Side-chain changes in a minibinder against a TY-Chap central domain-containing protein

The target was a TY-Chap central domain-containing protein from Myxococcota.

Target sequence: MTLFDDGREANIKSTIAMVEDVLHELGHEVAASRSEPSDGEQRAWQVEHGSATVRIGMGERGGVSNLRVVSTVMTLDPSAEVVALLRRLLELNRTTLRSAAFALEGDYVQIVAERPTLDLDRSEVLDLIRRIEKYADDLDDELVAQFGGKLGRI

Starting design, a 63-residue minibinder: DQERMIRSAEKLKKAIEGSDNEEARALAQRLLDLANIPGMTDAQADEYYDIGSDLRFYLSRNQ

All structures and binding outcomes described here were computed, not measured by experiment.

With Phe57Met in the binder's third helix, the predicted interface was more stable than that of the starting design. Phe57 had packed against target Phe4, Ile12, Gln42 and Glu60, whereas methionine exchanged the Glu60 contact for one with Glu9. A flexible hydrophobic chain may fit this partly polar surface better than a rigid ring. Although binder Met5 and Tyr48 lost contact with target Glu36, the variant became the reference, the best design so far and the basis for further changes.

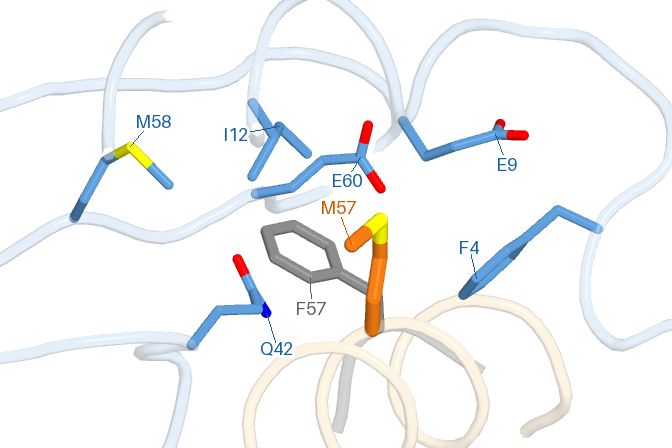
Phe57Met, with the old side chain in gray, the new one in orange and target residues, including Phe4, Glu9, Ile12 and Gln42, in blue. Dashes in these pictures mark polar contacts in a single prediction; the discussion ignores those that don't recur across predictions.

Arg61Gln, near the end of the same helix, gave a binder predicted to be looser than the reference. Arginine had packed on target Phe4 and formed salt bridges with Asp6 and Glu60, while lying close to the like charge of Arg8. Glutamine merely packed against Arg8. In this setting, relief from repulsion apparently did not make up for the lost bridges.

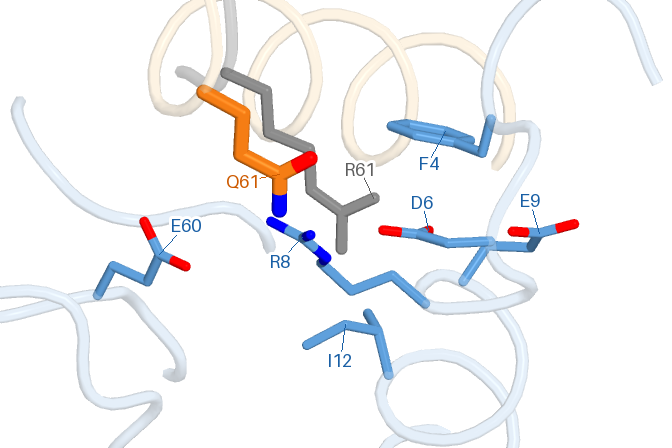
Arg61Gln beside target Phe4, Asp6, Arg8 and Glu60.

Upon Arg4Asp in the first helix, the complex was predicted to form about as readily as before. Both side chains only grazed target Glu36, which probably explains why reversing the charge mattered so little. Binder Tyr48 and Tyr49 gained hydrogen bonds to that glutamate, but the reference was kept.

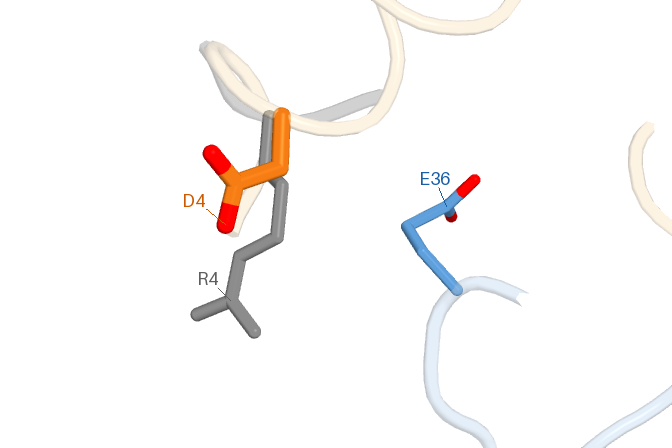
Arg4Asp near target Glu36.

Modelling Asp54Thr suggested poorer binding. From the third helix, aspartate had packed on target Phe4 and formed a salt bridge with Lys13, while threonine made only glancing contacts. The neutral side chain could not balance the lysine's charge, a likely reason for the decline.

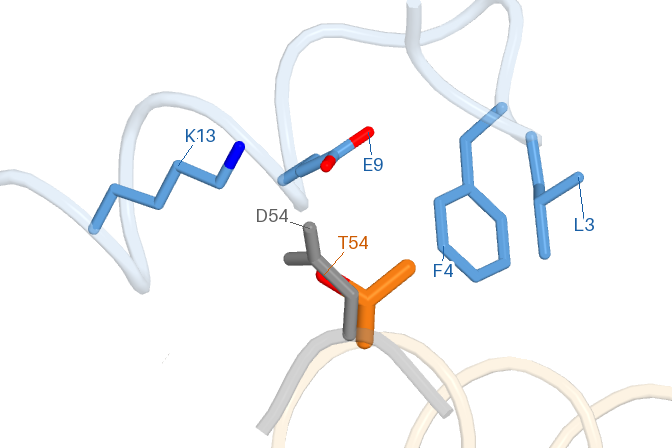
Asp54Thr among target Leu3, Phe4, Glu9 and Lys13.

The modelled interface was less stable after Tyr48Gly, also in the third helix. Neither residue held a steady target contact in this comparison, so direct interactions did not explain the result. Glycine favors helices poorly and may have loosened this one. Elsewhere, binder Ser53 lost its packing on target Arg43.

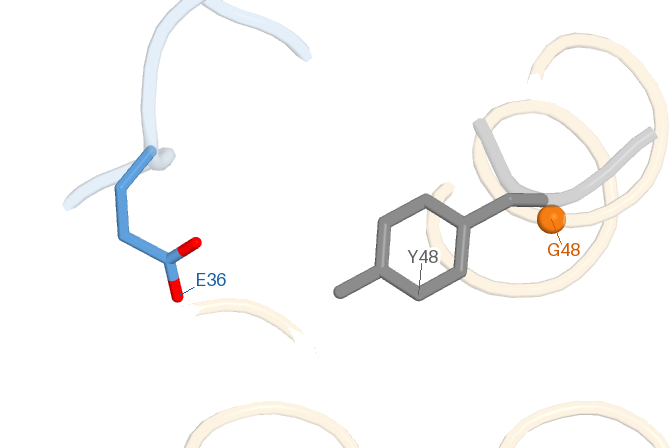
Tyr48Gly near target Glu36.

Changing the neighboring residue, Tyr49Trp, produced a binder expected to hold the target more tightly. Tyrosine had lain against target Arg34 and Arg43, and tryptophan kept these contacts while also reaching Ser35. Aromatic faces pair well with arginine side chains, and the broader indole plausibly covered more of this patch. This variant became the reference.

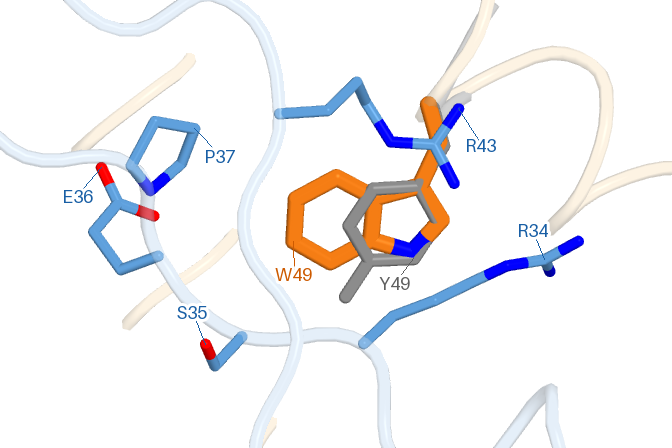
Tyr49Trp against target Arg34, Ser35 and Arg43.

With Asp46Trp, one helical turn earlier, the complex was predicted to form less readily. The aspartate's salt bridge with target Arg34 gave way to marginal contacts with Arg34 and Glu20, and binder Asp50 switched its salt bridge from target Arg43 to Lys13. From this position, Arg34 seemed better served by an opposite charge than by another ring.

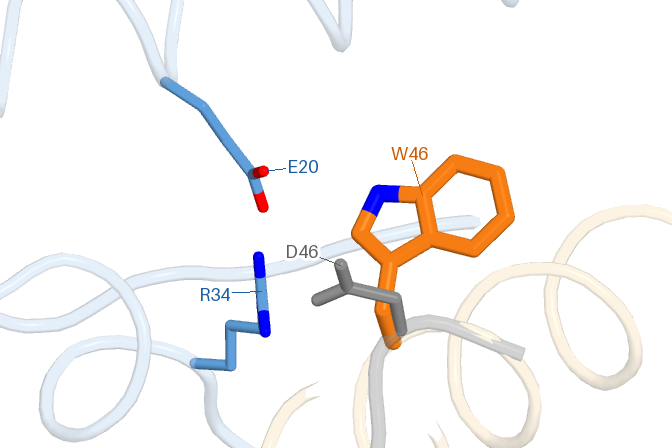
Asp46Trp near target Glu20 and Arg34.

The calculations for Ser53Thr suggested essentially unchanged binding. Serine had rested on target Gln42 and Arg43. Threonine, with its extra methyl group, packed on Ile16 and hydrogen-bonded to Arg43 and the backbone of Gln42. These contacts brought no clear advantage, and the reference retained serine.

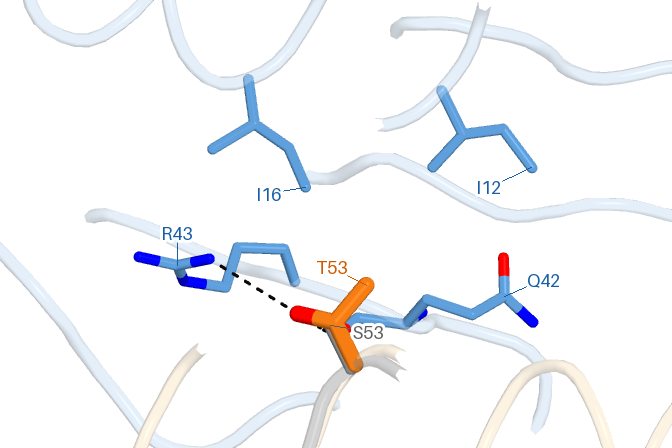
Ser53Thr among target Ile12, Ile16, Gln42 and Arg43.

After Asn21Gln + Glu23Asp + Arg56Glu + Tyr58Gly, the predicted interface was far less stable, and the binder could not be placed reliably on the target. In the reference, Asn21 in a loop had brushed target Leu3, and Glu23 in the second helix had packed on Thr2 and Leu3. Arg56 had formed a salt bridge with target Glu36 and packed on Pro37 and Gln42, while Tyr58 had covered Leu3 and Phe4. Charge reversal at 56 and loss of the ring at 58 were plausible causes, but their effects could not be separated from the rest.

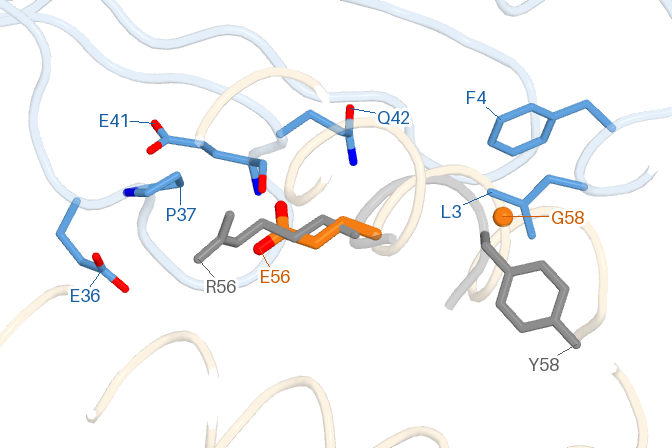
Arg56Glu and Tyr58Gly laid onto the earlier design's pose, with target Leu3, Phe4, Glu36, Pro37 and Gln42.

Met57Phe restored the original residue and yielded a looser predicted binder than the reference. The ring still packed on target Phe4, Ile12 and Gln42 but missed Glu9, and binder Ser60 lost its hydrogen bond to the backbone of target Glu60. The preference for methionine thus held with Trp49 present.

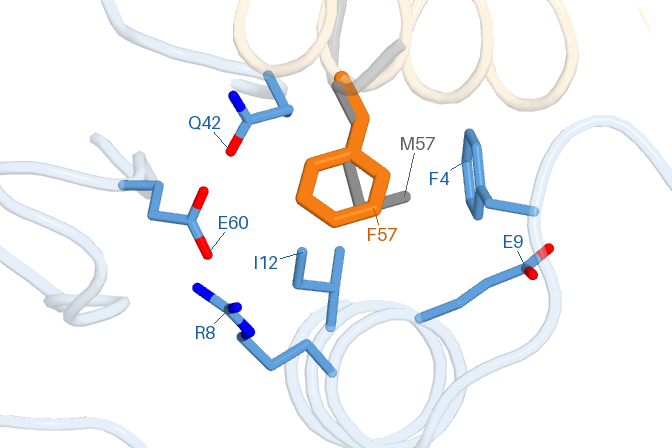
Met57Phe among target Phe4, Glu9, Ile12 and Gln42.

Upon Arg4Asp + Leu31Tyr + Ser53Thr + Arg61Gln, the complex was predicted to form more readily, and this variant became the reference. Asp4 and the second helix's Tyr31 only skimmed target Glu36, while Thr53 packed on Ile16 and hydrogen-bonded to Arg43. Gln61 gave up the salt bridges with target Asp6 and Glu60 but now packed on Phe4 and hydrogen-bonded to Arg8 and the Leu3 backbone. Elsewhere, binder Lys11 gained a salt bridge with target Asp39, and Tyr48 and Trp49 engaged Glu36. No single change could be credited. Individually, Arg4Asp and Ser53Thr had been neutral and Arg61Gln unfavorable, while Leu31Tyr had not been tried alone, so the benefit may have depended on the combination.

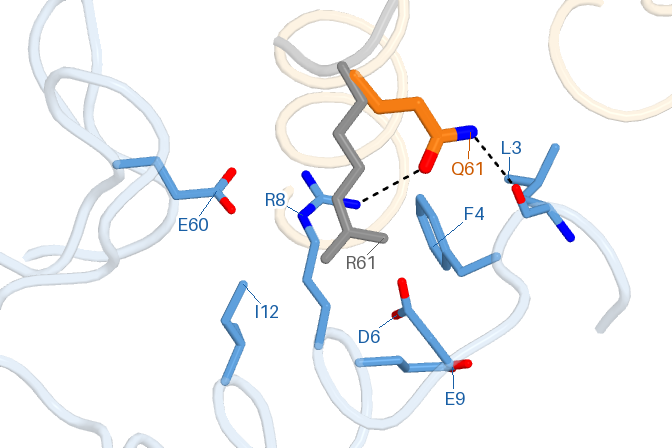
Arg61Gln beside target Leu3, Phe4, Asp6, Arg8 and Glu60.

Modelling Thr53Trp pointed to far poorer binding, with no dependable placement of the binder. Threonine had packed on target Ile16 and hydrogen-bonded to Arg43. Since serine and threonine had both been accommodated, the indole was probably too large for the space between the two proteins.

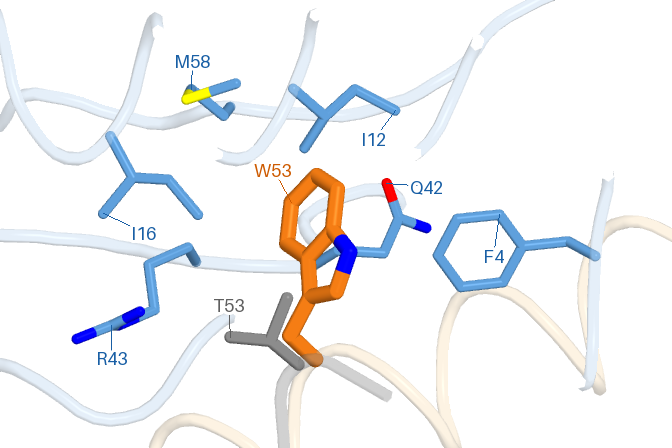
Thr53Trp among target Ile12, Ile16, Gln42 and Arg43.

Arg56Ala left the predicted interface much less stable. Alanine retained contact with target Gln42 but lost both the salt bridge with Glu36 and the packing on Pro37, and binder Gln61 no longer hydrogen-bonded to target Arg8. So large an effect from one change suggested that arginine, with its length and positive charge, anchored the third helix to this target loop.

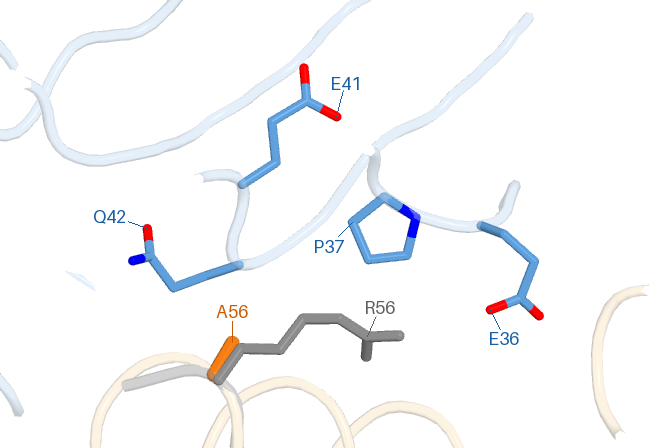
Arg56Ala near target Glu36, Pro37 and Gln42.

The combination Asp4Glu + Trp49Tyr + Thr53Ser + Met57Phe gave a binder expected to be far looser than the reference. Glu4 packed on target Glu36, but Tyr49 lost Ser35 and Glu36, and Ser53 lost Ile16 and the hydrogen bond to Arg43. Phe57 lacked methionine's packing on target Phe4 and Gln42 and its backbone hydrogen bond to Arg8. The salt bridge from binder Arg56 to target Glu36 also disappeared. The decline agreed with the earlier preferences at 49 and 57, although it could not be apportioned among the changes.

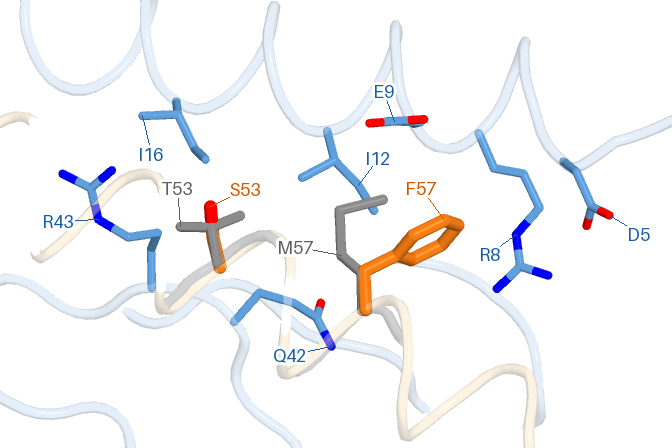
Met57Phe and Thr53Ser with target Arg8, Glu9, Ile12, Ile16, Gln42 and Arg43.

With Tyr58Phe, the modelled complex formed about as readily as before, and the reference was kept. Tyrosine had packed on target Leu3 and Phe4, and phenylalanine retained only Phe4. The hydroxyl group therefore appeared dispensable, with the ring alone sufficient for this hydrophobic patch.

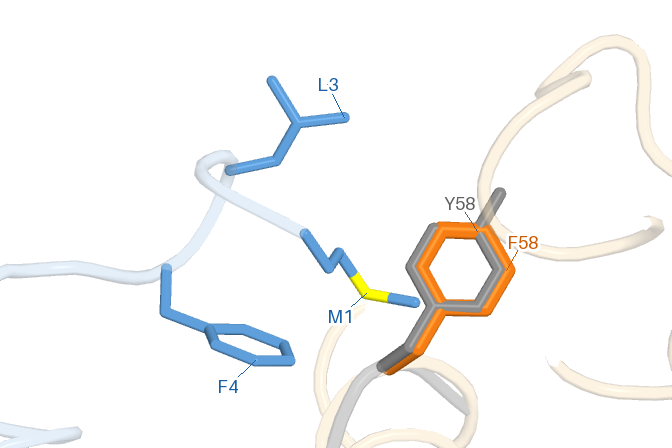
Tyr58Phe beside target Met1, Leu3 and Phe4.

The prediction for Ser8Phe, in the first helix, indicated poorer binding. Serine had hydrogen-bonded to target Glu36, against which phenylalanine could only pack. Binder Tyr48, Trp49 and Arg56 all lost their interactions with that glutamate as well, suggesting that the bulky ring disturbed the whole arrangement around it.

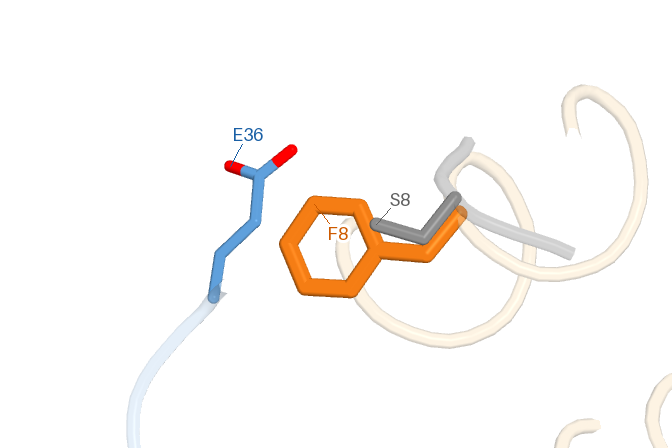
Ser8Phe next to target Glu36.

The computed interface after Lys11Arg, in the same helix, was about as stable as before. Lysine had formed a salt bridge with target Asp39, whereas arginine found no lasting partner. That bridge probably contributed little, and the reference remained unchanged.

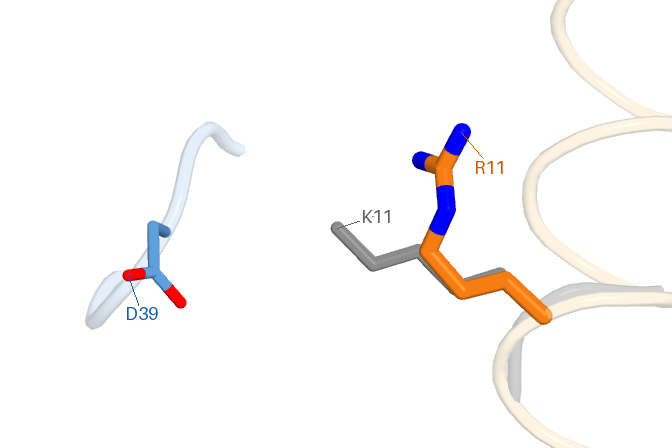
Lys11Arg near target Asp39.

Leu27Ala + Trp49Tyr + Ser60Gln + Gln61Arg produced a looser predicted binder than the reference. Position 27 in the second helix stayed in faint contact with target Leu3. Tyr49 hydrogen-bonded to target Glu36 but no longer packed on it or on Ser35, and Gln60 lost serine's hydrogen bond to target Glu60. Arg61 regained the salt bridge with target Asp6, at the price of sitting near Arg8 and giving up glutamine's contacts. Binder Arg56 again lost its bridge to target Glu36, and Met57 its contact with Arg8. Any of these losses may have contributed.

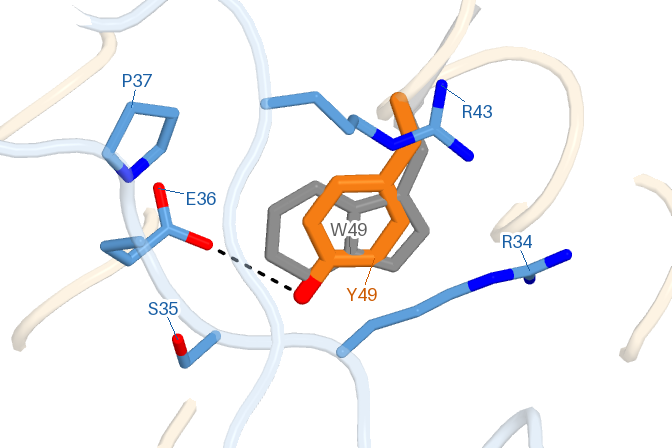
Trp49Tyr against target Arg34, Ser35, Glu36 and Arg43.

The best design overall carried Arg4Asp + Leu31Tyr + Tyr49Trp + Ser53Thr + Phe57Met + Arg61Gln. It was predicted to bind far better than the starting design, and its interface was modelled with confidence.

Final sequence: DQEDMIRSAEKLKKAIEGSDNEEARALAQRYLDLANIPGMTDAQADEYWDIGTDLRMYLSQNQ

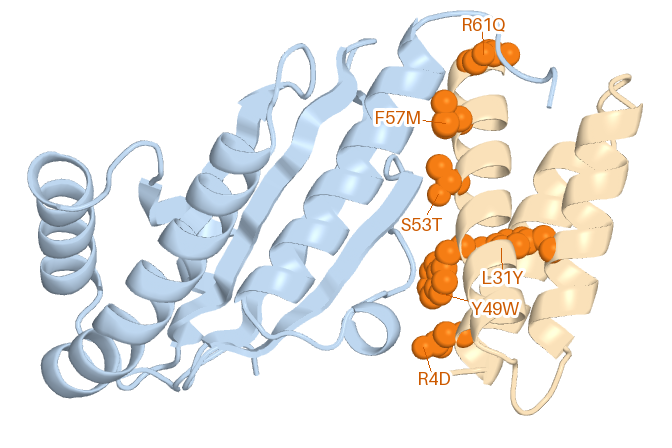
The whole final complex, with the target in pale blue, the binder in pale orange and the side chains that differ from the start as orange spheres.

Taken together, the predictions favored an interface carried mainly by the binder's third helix. Target Glu36 was best met by arginine at 56, supported by a small hydrogen-bonding serine at 8 and tyrosine at 48. Target Arg34 and Arg43 suited a broad aromatic residue at 49, with tryptophan preferred to tyrosine, and aspartates at 46 and 54 supplied opposite charges for target Arg34 and Lys13. The surface around target Phe4 and Ile12 favored flexible methionine over phenylalanine at 57 and accepted either tyrosine or phenylalanine at 58. Position 53 called for a small side chain such as serine or threonine. Glutamine at 61 was favored only alongside other changes, while the substitutions tried singly at 4 and 11 made little difference. The predictions argued against bulky rings at 8, 46 and 53, glycine at 48, removal of the negative charge at 54 and loss of the arginine at 56.